Engineer: The target is the C-terminal region of a possible energy transducer TonB from an unclassified Marinobacter: MRHLSAYRDYPRRARRLGLQGTPVVMFEFDRAGQLLSYRLLEGSPHRILDDAALNMLKQASPFPPVPDDMTSETFRFQLPVAFQLR

The starting nanobody, numbered sequentially like the target, is: QVQLAESGGGLVQPGGSLRLSCSASGGYFLIFYMGWYRQAPGKQRELVASIFSGGGGDTNYADSVKGRFTISRDNVEKRVYLEMNNLKPEDTAVYYCNAIGLFGQYWGQGTQVTVSS

Computed backbone of the complex, before any changes:
Amino acid sequence: MRHLSAYRDYPRRARRLGLQGTPVVMFEFDRAGQLLSYRLLEGSPHRILDDAALNMLKQASPFPPVPDDMTSETFRFQLPVAFQLR
Amino acid sequence: QVQLAESGGGLVQPGGSLRLSCSASGGYFLIFYMGWYRQAPGKQRELVASIFSGGGGDTNYADSVKGRFTISRDNVEKRVYLEMNNLKPEDTAVYYCNAIGLFGQYWGQGTQVTVSS
């Protein structure tokens, strides 16, 4: 599943400075995977990580379509985006 | 790289119980849908149960397993479970974990469940 690493980039400056955090984004998408809305629900200590999380979300859209066994028209999701150095 | 690993399959007598587990590991995967599918010899793969991890946590079950199987998800450990009770010979199949996330769809390698007297 190589596509996941292509979308989540640890910003190089943040990595060099040792910045870590877990912004939480909230977003909504439709059955076709089209992003309808998004926002930062909870920020990290660092704006650069918050922006990276939001950018990842925009770049991942459109998402894979939702299977028809799920009948809702829209789907809402909270996503913690971890930036950690190990 | 996302990898799904199923466990919990095996040989059980009719009326018995098994609990399947599917763990997700690897890079940065963000899953909003997980499901269990099964495929018996000579048959097409069919949905058994599914769960959406957003808002309301919607679940869905094939009619043939309603009341006997329960799907659940542990978001902390990134696992999905299928509790299978009152197993019947017709439940014999390879069971596959399926996950759909922001960046793609993933399948496990499968775990064999055999219900035989």

Analyst: All structures and binding outcomes here are computed predictions, not measurements.

Engineer: Would F to Y at position 52, in CDR2, strengthen the binder's predicted grip?

Analyst: No, it weakens it. F52 rests against the target's F29, M70 and F75, while tyrosine keeps M70 and trades those rings for F77. The added hydroxyl may sit poorly on this greasy patch. The starting design remains our template, the best so far.

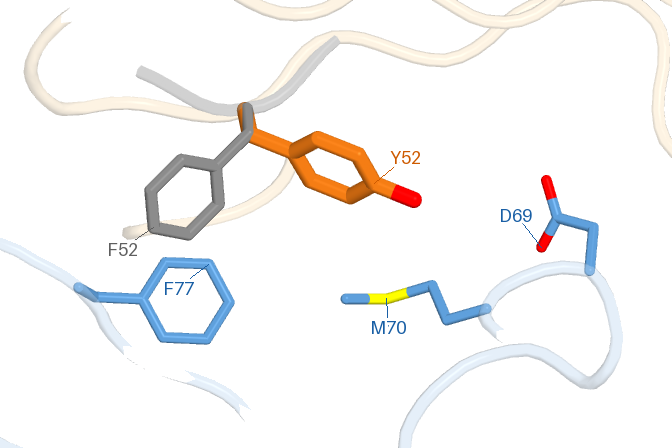
F to Y at position 52 near target D69, M70 and F77, with the old binder laid onto the new pose, the old side chain gray, the new one orange and target residues blue. Only one of the repeated predictions is pictured each time, with dashes for its possible hydrogen bonds; the text counts only contacts that most of the models share.

Engineer: Is S to T at position 50, also in CDR2, a predicted upgrade or downgrade?

Analyst: A large downgrade. S50 hydrogen-bonds to the target's D69. Threonine also has a hydroxyl, yet the mutant cannot be placed reliably on the target. Branching so close to the backbone may be awkward here.

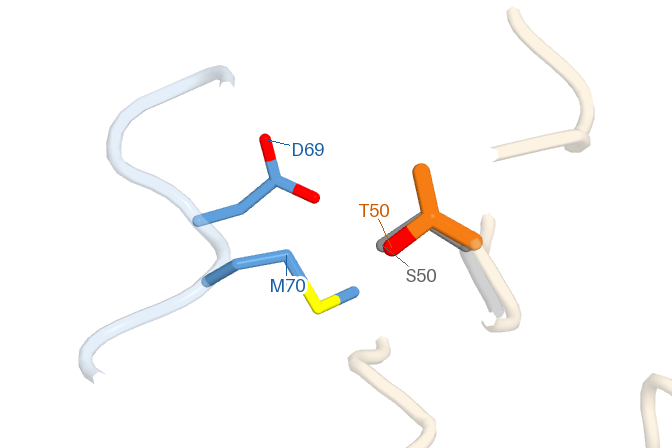
S to T at position 50, laid onto the earlier design's pose, near target D69 and M70.

Engineer: Where does Y to L at position 33, in CDR1, land relative to the template?

Analyst: Far below it in predicted binding. Y33 lies against the target's P67, D69 and M70 and hydrogen-bonds to D69. Leucine has neither ring nor hydroxyl, and no dependable binding arrangement emerges. This swap alone cannot tell us which loss matters.

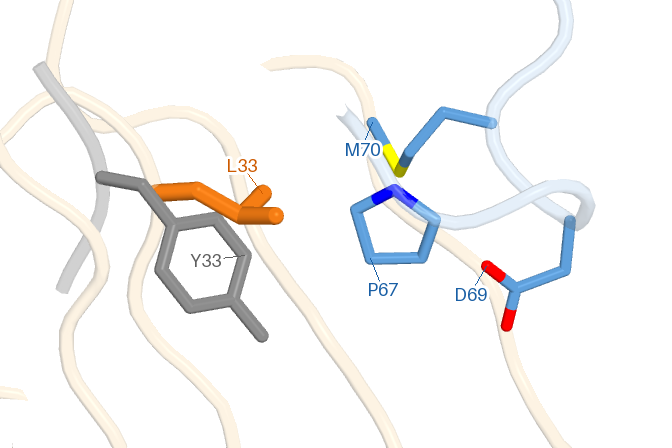
Y to L at position 33, with target P67, D69 and M70.

Engineer: What's the predicted effect of S to R at position 50?

Analyst: Positive. Arginine replaces serine's hydrogen bond with a salt bridge to the target's D69 and also touches P67 and M70. Pairing opposite charges while burying a long side chain plausibly helps, but the whole binder shifts too. Its F32 gains the target's F27 and F63, and its L30 gains F77, while its Y33 lets go of D69 and its I100 leaves P64. This becomes the template.

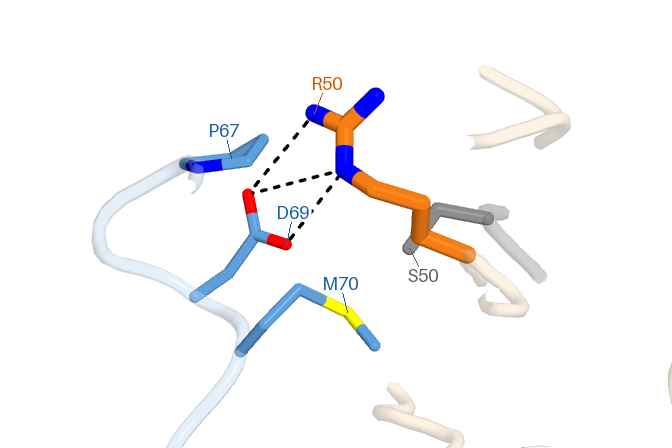
S to R at position 50, with target P67, D69 and M70.

Engineer: Would F to L at position 103, in CDR3, tighten the modelled grip?

Analyst: Yes, it does. In the template, F103 meets the target's H3, L4 and Y7. Leucine keeps H3 and Y7 but gives up L4, so the contacts don't explain the gain. A smaller hydrophobic group may simply fit more easily. L103 joins R50 in the template.

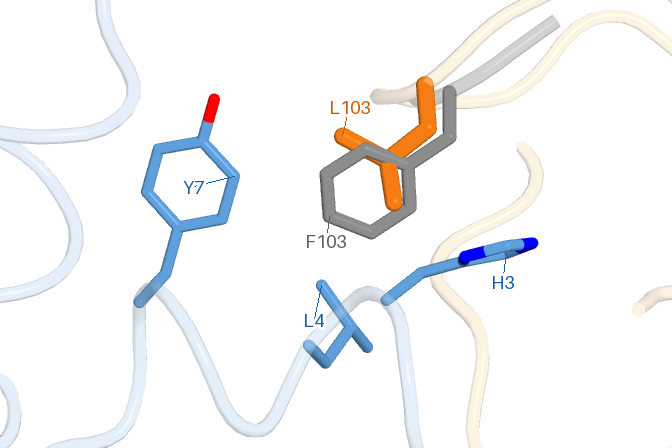
F to L at position 103, with target H3, L4 and Y7.

Engineer: Are F to Y at position 52 and L to I at position 103, together, an upgrade or a downgrade?

Analyst: A large predicted downgrade. Y52 keeps the target's F29, F75 and R76 and adds a hydrogen bond to the R76 backbone, but loses F77, as does the neighbouring binder residue S53. Position 103 moves from the target's H3 and Y7 to M1 and R2. Tyrosine fares poorly on the earlier template too, but we cannot divide the blame here.

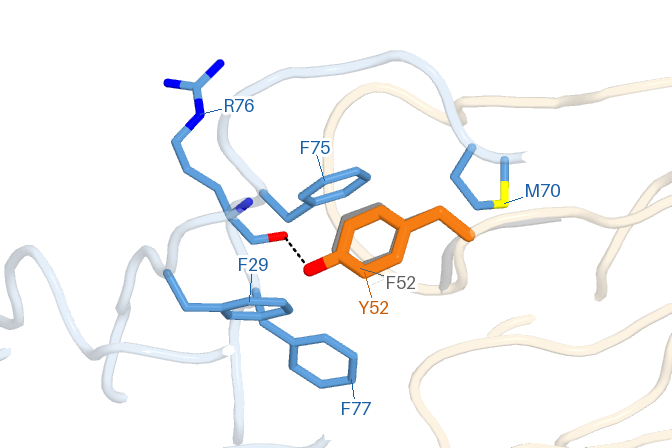
F to Y at position 52, with target F29, M70, F75, R76 and F77.

Engineer: How does Y to F at position 33 compare with the template?

Analyst: On par in the prediction. Both rings touch the target's V66, P67 and M70, and phenylalanine adds F75. The binder's I100 gains P67 while its F32 loses P64. Since Y33 no longer bonds to D69 in this template, its hydroxyl seems dispensable. The template keeps tyrosine.

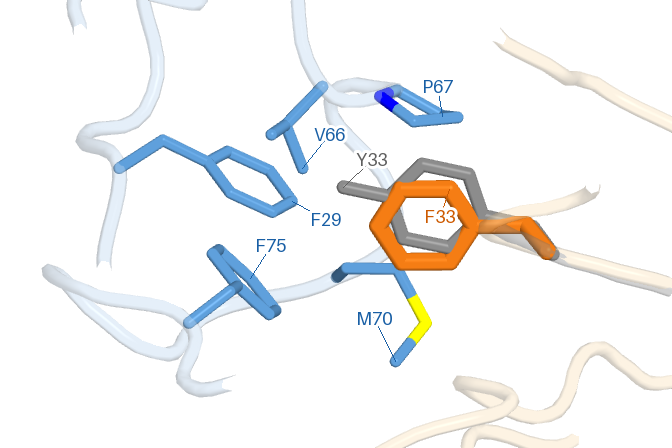
Y to F at position 33, with target F29, V66, P67, M70 and F75.

Engineer: What does S to G at position 53, in CDR2, do to predicted binding?

Analyst: Neutral. Serine leans on the target's F77, whereas glycine only grazes it, and the binder's L103 also loses the target's H3. Neither contact appears to carry much weight. S53 stays.

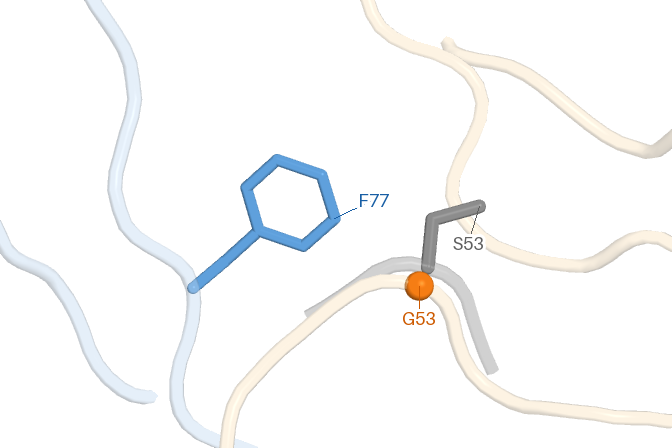
S to G at position 53, with target F77.

Engineer: Is F to I at position 32, in CDR1, expected to strengthen the grip?

Analyst: No, it weakens it severely. F32 nestles among the target's F27, F29, F63, P64 and F77, a strongly aromatic cluster. With isoleucine, the complex has no trustworthy predicted arrangement. Being hydrophobic is apparently not enough, and the site probably needs the ring's reach and flat face.

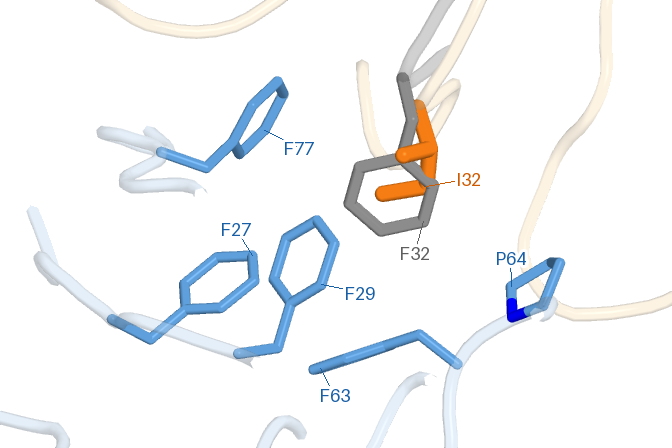
F to I at position 32, with target F27, F29, F63, P64 and F77.

Engineer: Does R to H at position 50 come out as an upgrade or a downgrade?

Analyst: A steep predicted downgrade. R50 spans the target's P67 and M70 and pairs with D69, while the histidine mutant finds no convincing placement. Histidine is shorter and mostly uncharged at neutral pH. Since serine is tolerated and threonine is not, shape probably matters alongside charge, with bulk near the backbone a possible obstacle.

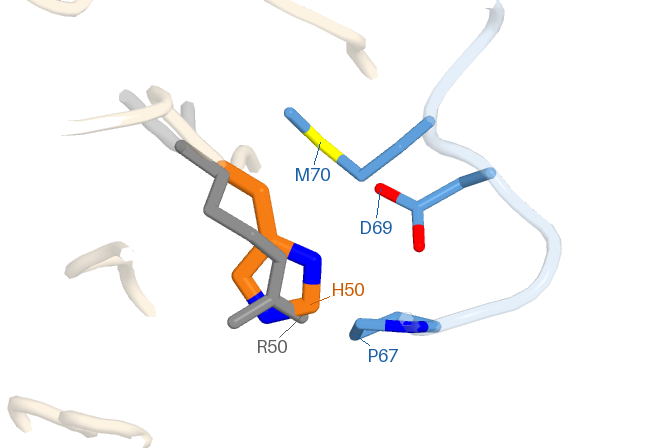
R to H at position 50, with target P67, D69 and M70.

Engineer: Where does Y to F at position 28, in CDR1, land?

Analyst: Level with the template in predicted binding. Either ring touches the target's L4, so removing the hydroxyl leaves that hydrophobic contact intact. Y28 is retained.

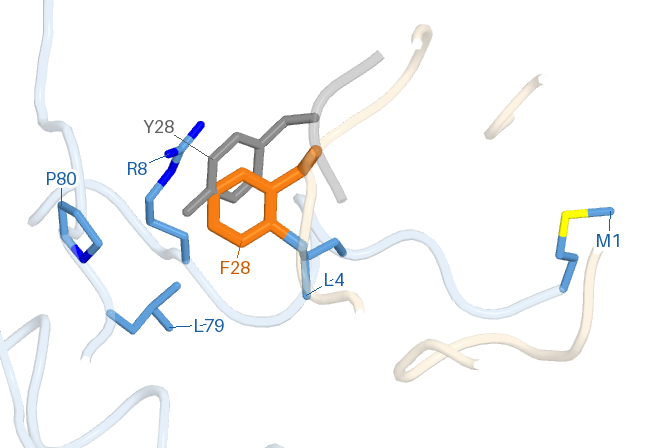
Y to F at position 28, with target M1, L4, R8, L79 and P80.

Engineer: What's the modelled effect of L to R at position 102, in CDR3?

Analyst: Negative. Leucine sits against the target's Y7, A60 and F63. Arginine stays by A60 and hydrogen-bonds to its backbone, but loses both aromatic partners. That bond seems a poor exchange for a good hydrophobic fit.

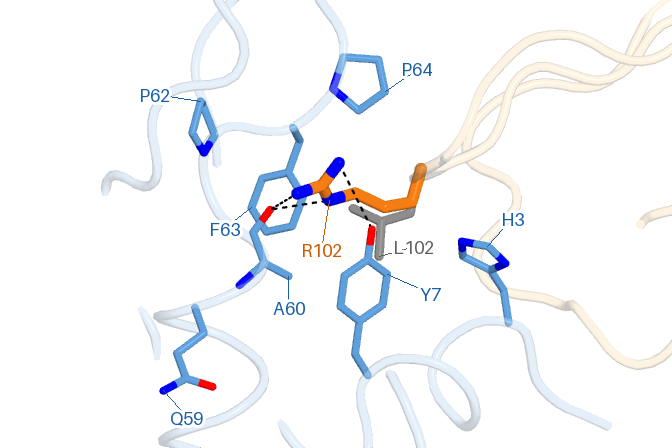
L to R at position 102, with nearby target residues including Y7, A60 and F63.

Engineer: Would L to W at position 102 give a firmer predicted hold?

Analyst: No, a weaker one. Tryptophan keeps the target's A60 and F63, adds L4 and P64, and hydrogen-bonds to the backbone of R2, but loses Y7. Both larger replacements give up Y7, which suggests that leucine's compact fit matters more than extra contacts. L102 stays.

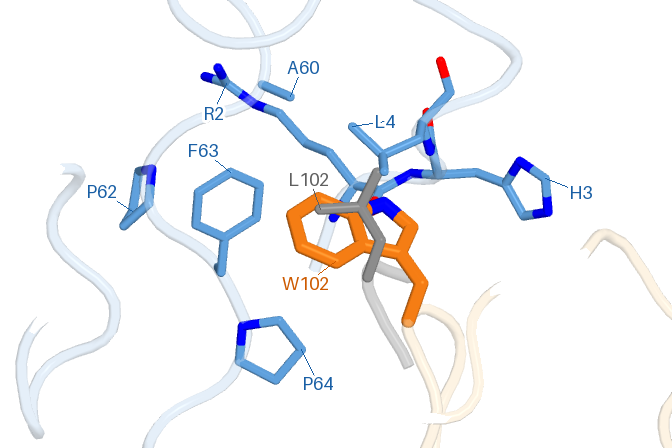
L to W at position 102, with nearby target residues including R2, L4, A60, F63 and P64.

Engineer: Take L to S at position 30 with Y to F at position 33, both in CDR1. Upgrade or downgrade?

Analyst: A predicted upgrade. L30 presses against the target's F77 and L79, which serine hardly reaches. F33 keeps V66, P67 and M70 and adds F75. Elsewhere, the binder's F29 gains the target's P80, and its I100 gains P64 and P67. The binder's F32 loses P64, its F52 loses the target's F29, and its S53 eases off F77.

The position 33 swap is neutral by itself, which points to S30 or the combination, though S30 is not tried alone. A smaller residue may let the loop settle differently. Both swaps enter the template.

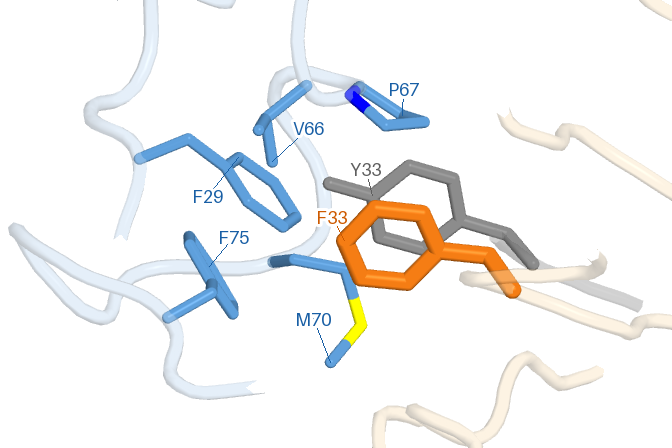
Y to F at position 33, with target F29, V66, P67, M70 and F75.

Engineer: Where does D to K at position 58, in CDR2, stand against this template?

Analyst: On par, as modelled. Aspartate and lysine each hydrogen-bond to the target's S72. A serine hydroxyl can both donate and accept, which may explain why reversing the charge matters so little. D58 remains.

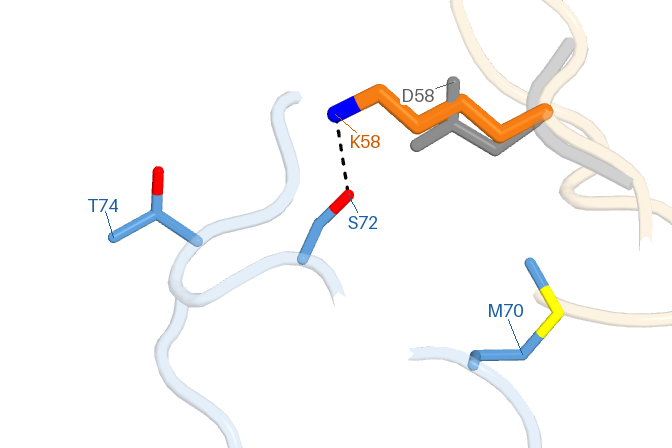
D to K at position 58, with target M70, S72 and T74.

Engineer: And the predicted effect of F to M at binder position 29, in CDR1?

Analyst: Neutral. Both side chains rest on the target's P80, so a flexible hydrophobic chain seems to serve as well as a ring. The template keeps phenylalanine.

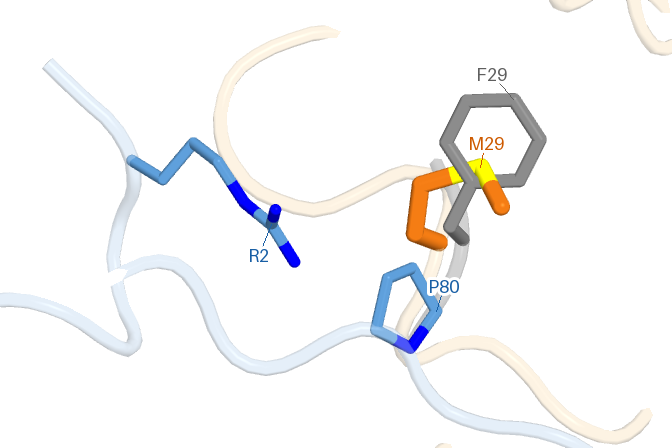
F to M at binder position 29, with target R2 and P80.

Engineer: Would S to G at position 53 strengthen the grip of the current template?

Analyst: No, predicted binding stays roughly where it is. Serine now only brushes the target's F77, and so does glycine, leaving little to gain or lose. The swap is not carried forward.

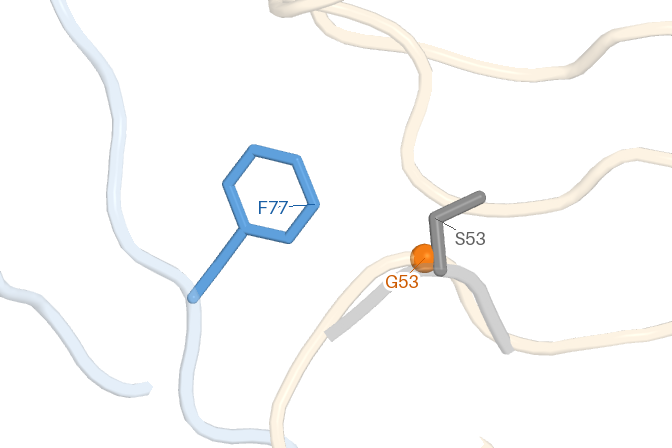
S to G at position 53, with target F77.

Engineer: Is F to G at position 33 an upgrade or a downgrade?

Analyst: A large predicted downgrade. F33 covers the target's V66, P67, M70 and F75. Glycine removes the side chain entirely, and the binder cannot be positioned with any certainty. With leucine also failing, and tyrosine and phenylalanine both serving, the aromatic ring looks like the requirement.

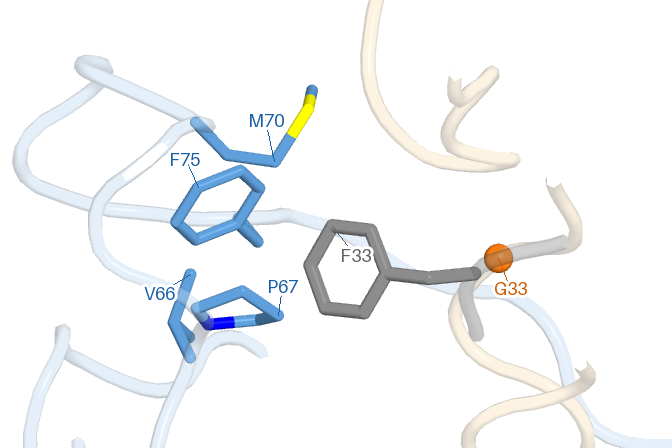
F to G at position 33, laid onto the earlier design's pose, near target V66, P67, M70 and F75.

Engineer: Where does F to I at position 52 land relative to the template?

Analyst: Far below it, by the prediction. F52 lies along the target's F75, R76 and F77, but isoleucine reaches only F77. The binder's L102 picks up the target's L4, which does not compensate. Considering tyrosine as well, this strand seems to prefer a plain aromatic ring.

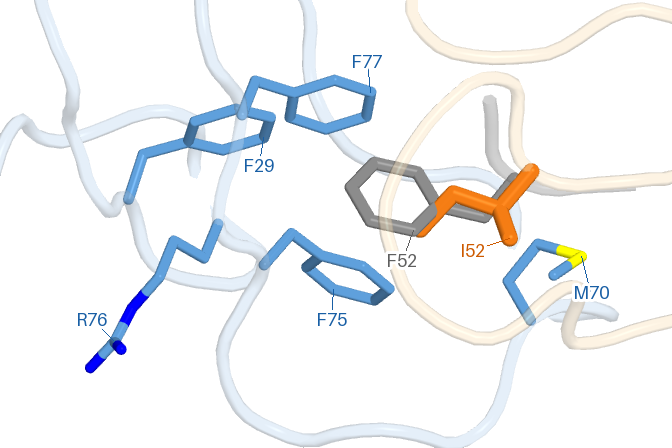
F to I at position 52, with target F29, M70, F75, R76 and F77.

Engineer: Which design is best overall?

Analyst: The one with L to S at position 30, Y to F at position 33, S to R at position 50 and F to L at position 103. It is predicted to bind far better than the start, with a confidently modelled interface: QVQLAESGGGLVQPGGSLRLSCSASGGYFSIFFMGWYRQAPGKQRELVARIFSGGGGDTNYADSVKGRFTISRDNVEKRVYLEMNNLKPEDTAVYYCNAIGLLGQYWGQGTQVTVSS

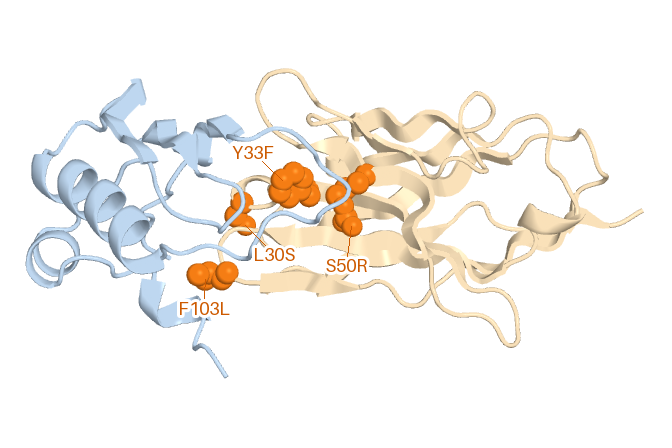
The whole final complex, with the target pale blue, the binder pale orange and the side chains that differ from the start as orange spheres.

Engineer: So what does this target want from a binder?

Analyst: The predictions favor an aromatic core. Binder F32 meets the target's F27, F29, F63 and F77, a ring at position 33 covers V66, P67, M70 and F75, and binder F52 lies along F75 to F77. Beside that core, they favor arginine at position 50 to pair with the target's D69, which the binder's framework residues L47 and N60 also touch.

In CDR3, they favor leucine at 102, against the target's A60 and F63, and at 103, against L4 and Y7. Serine suits position 30, at least alongside F33. Binder positions 28, 29, 53 and 58 tolerate the swaps tried.

They argue against losing the rings at 32, 33 or 52, against tyrosine at 52, threonine or histidine at 50, and arginine or tryptophan at 102. An extra hydrogen bond or a wider footprint does not by itself improve predicted binding.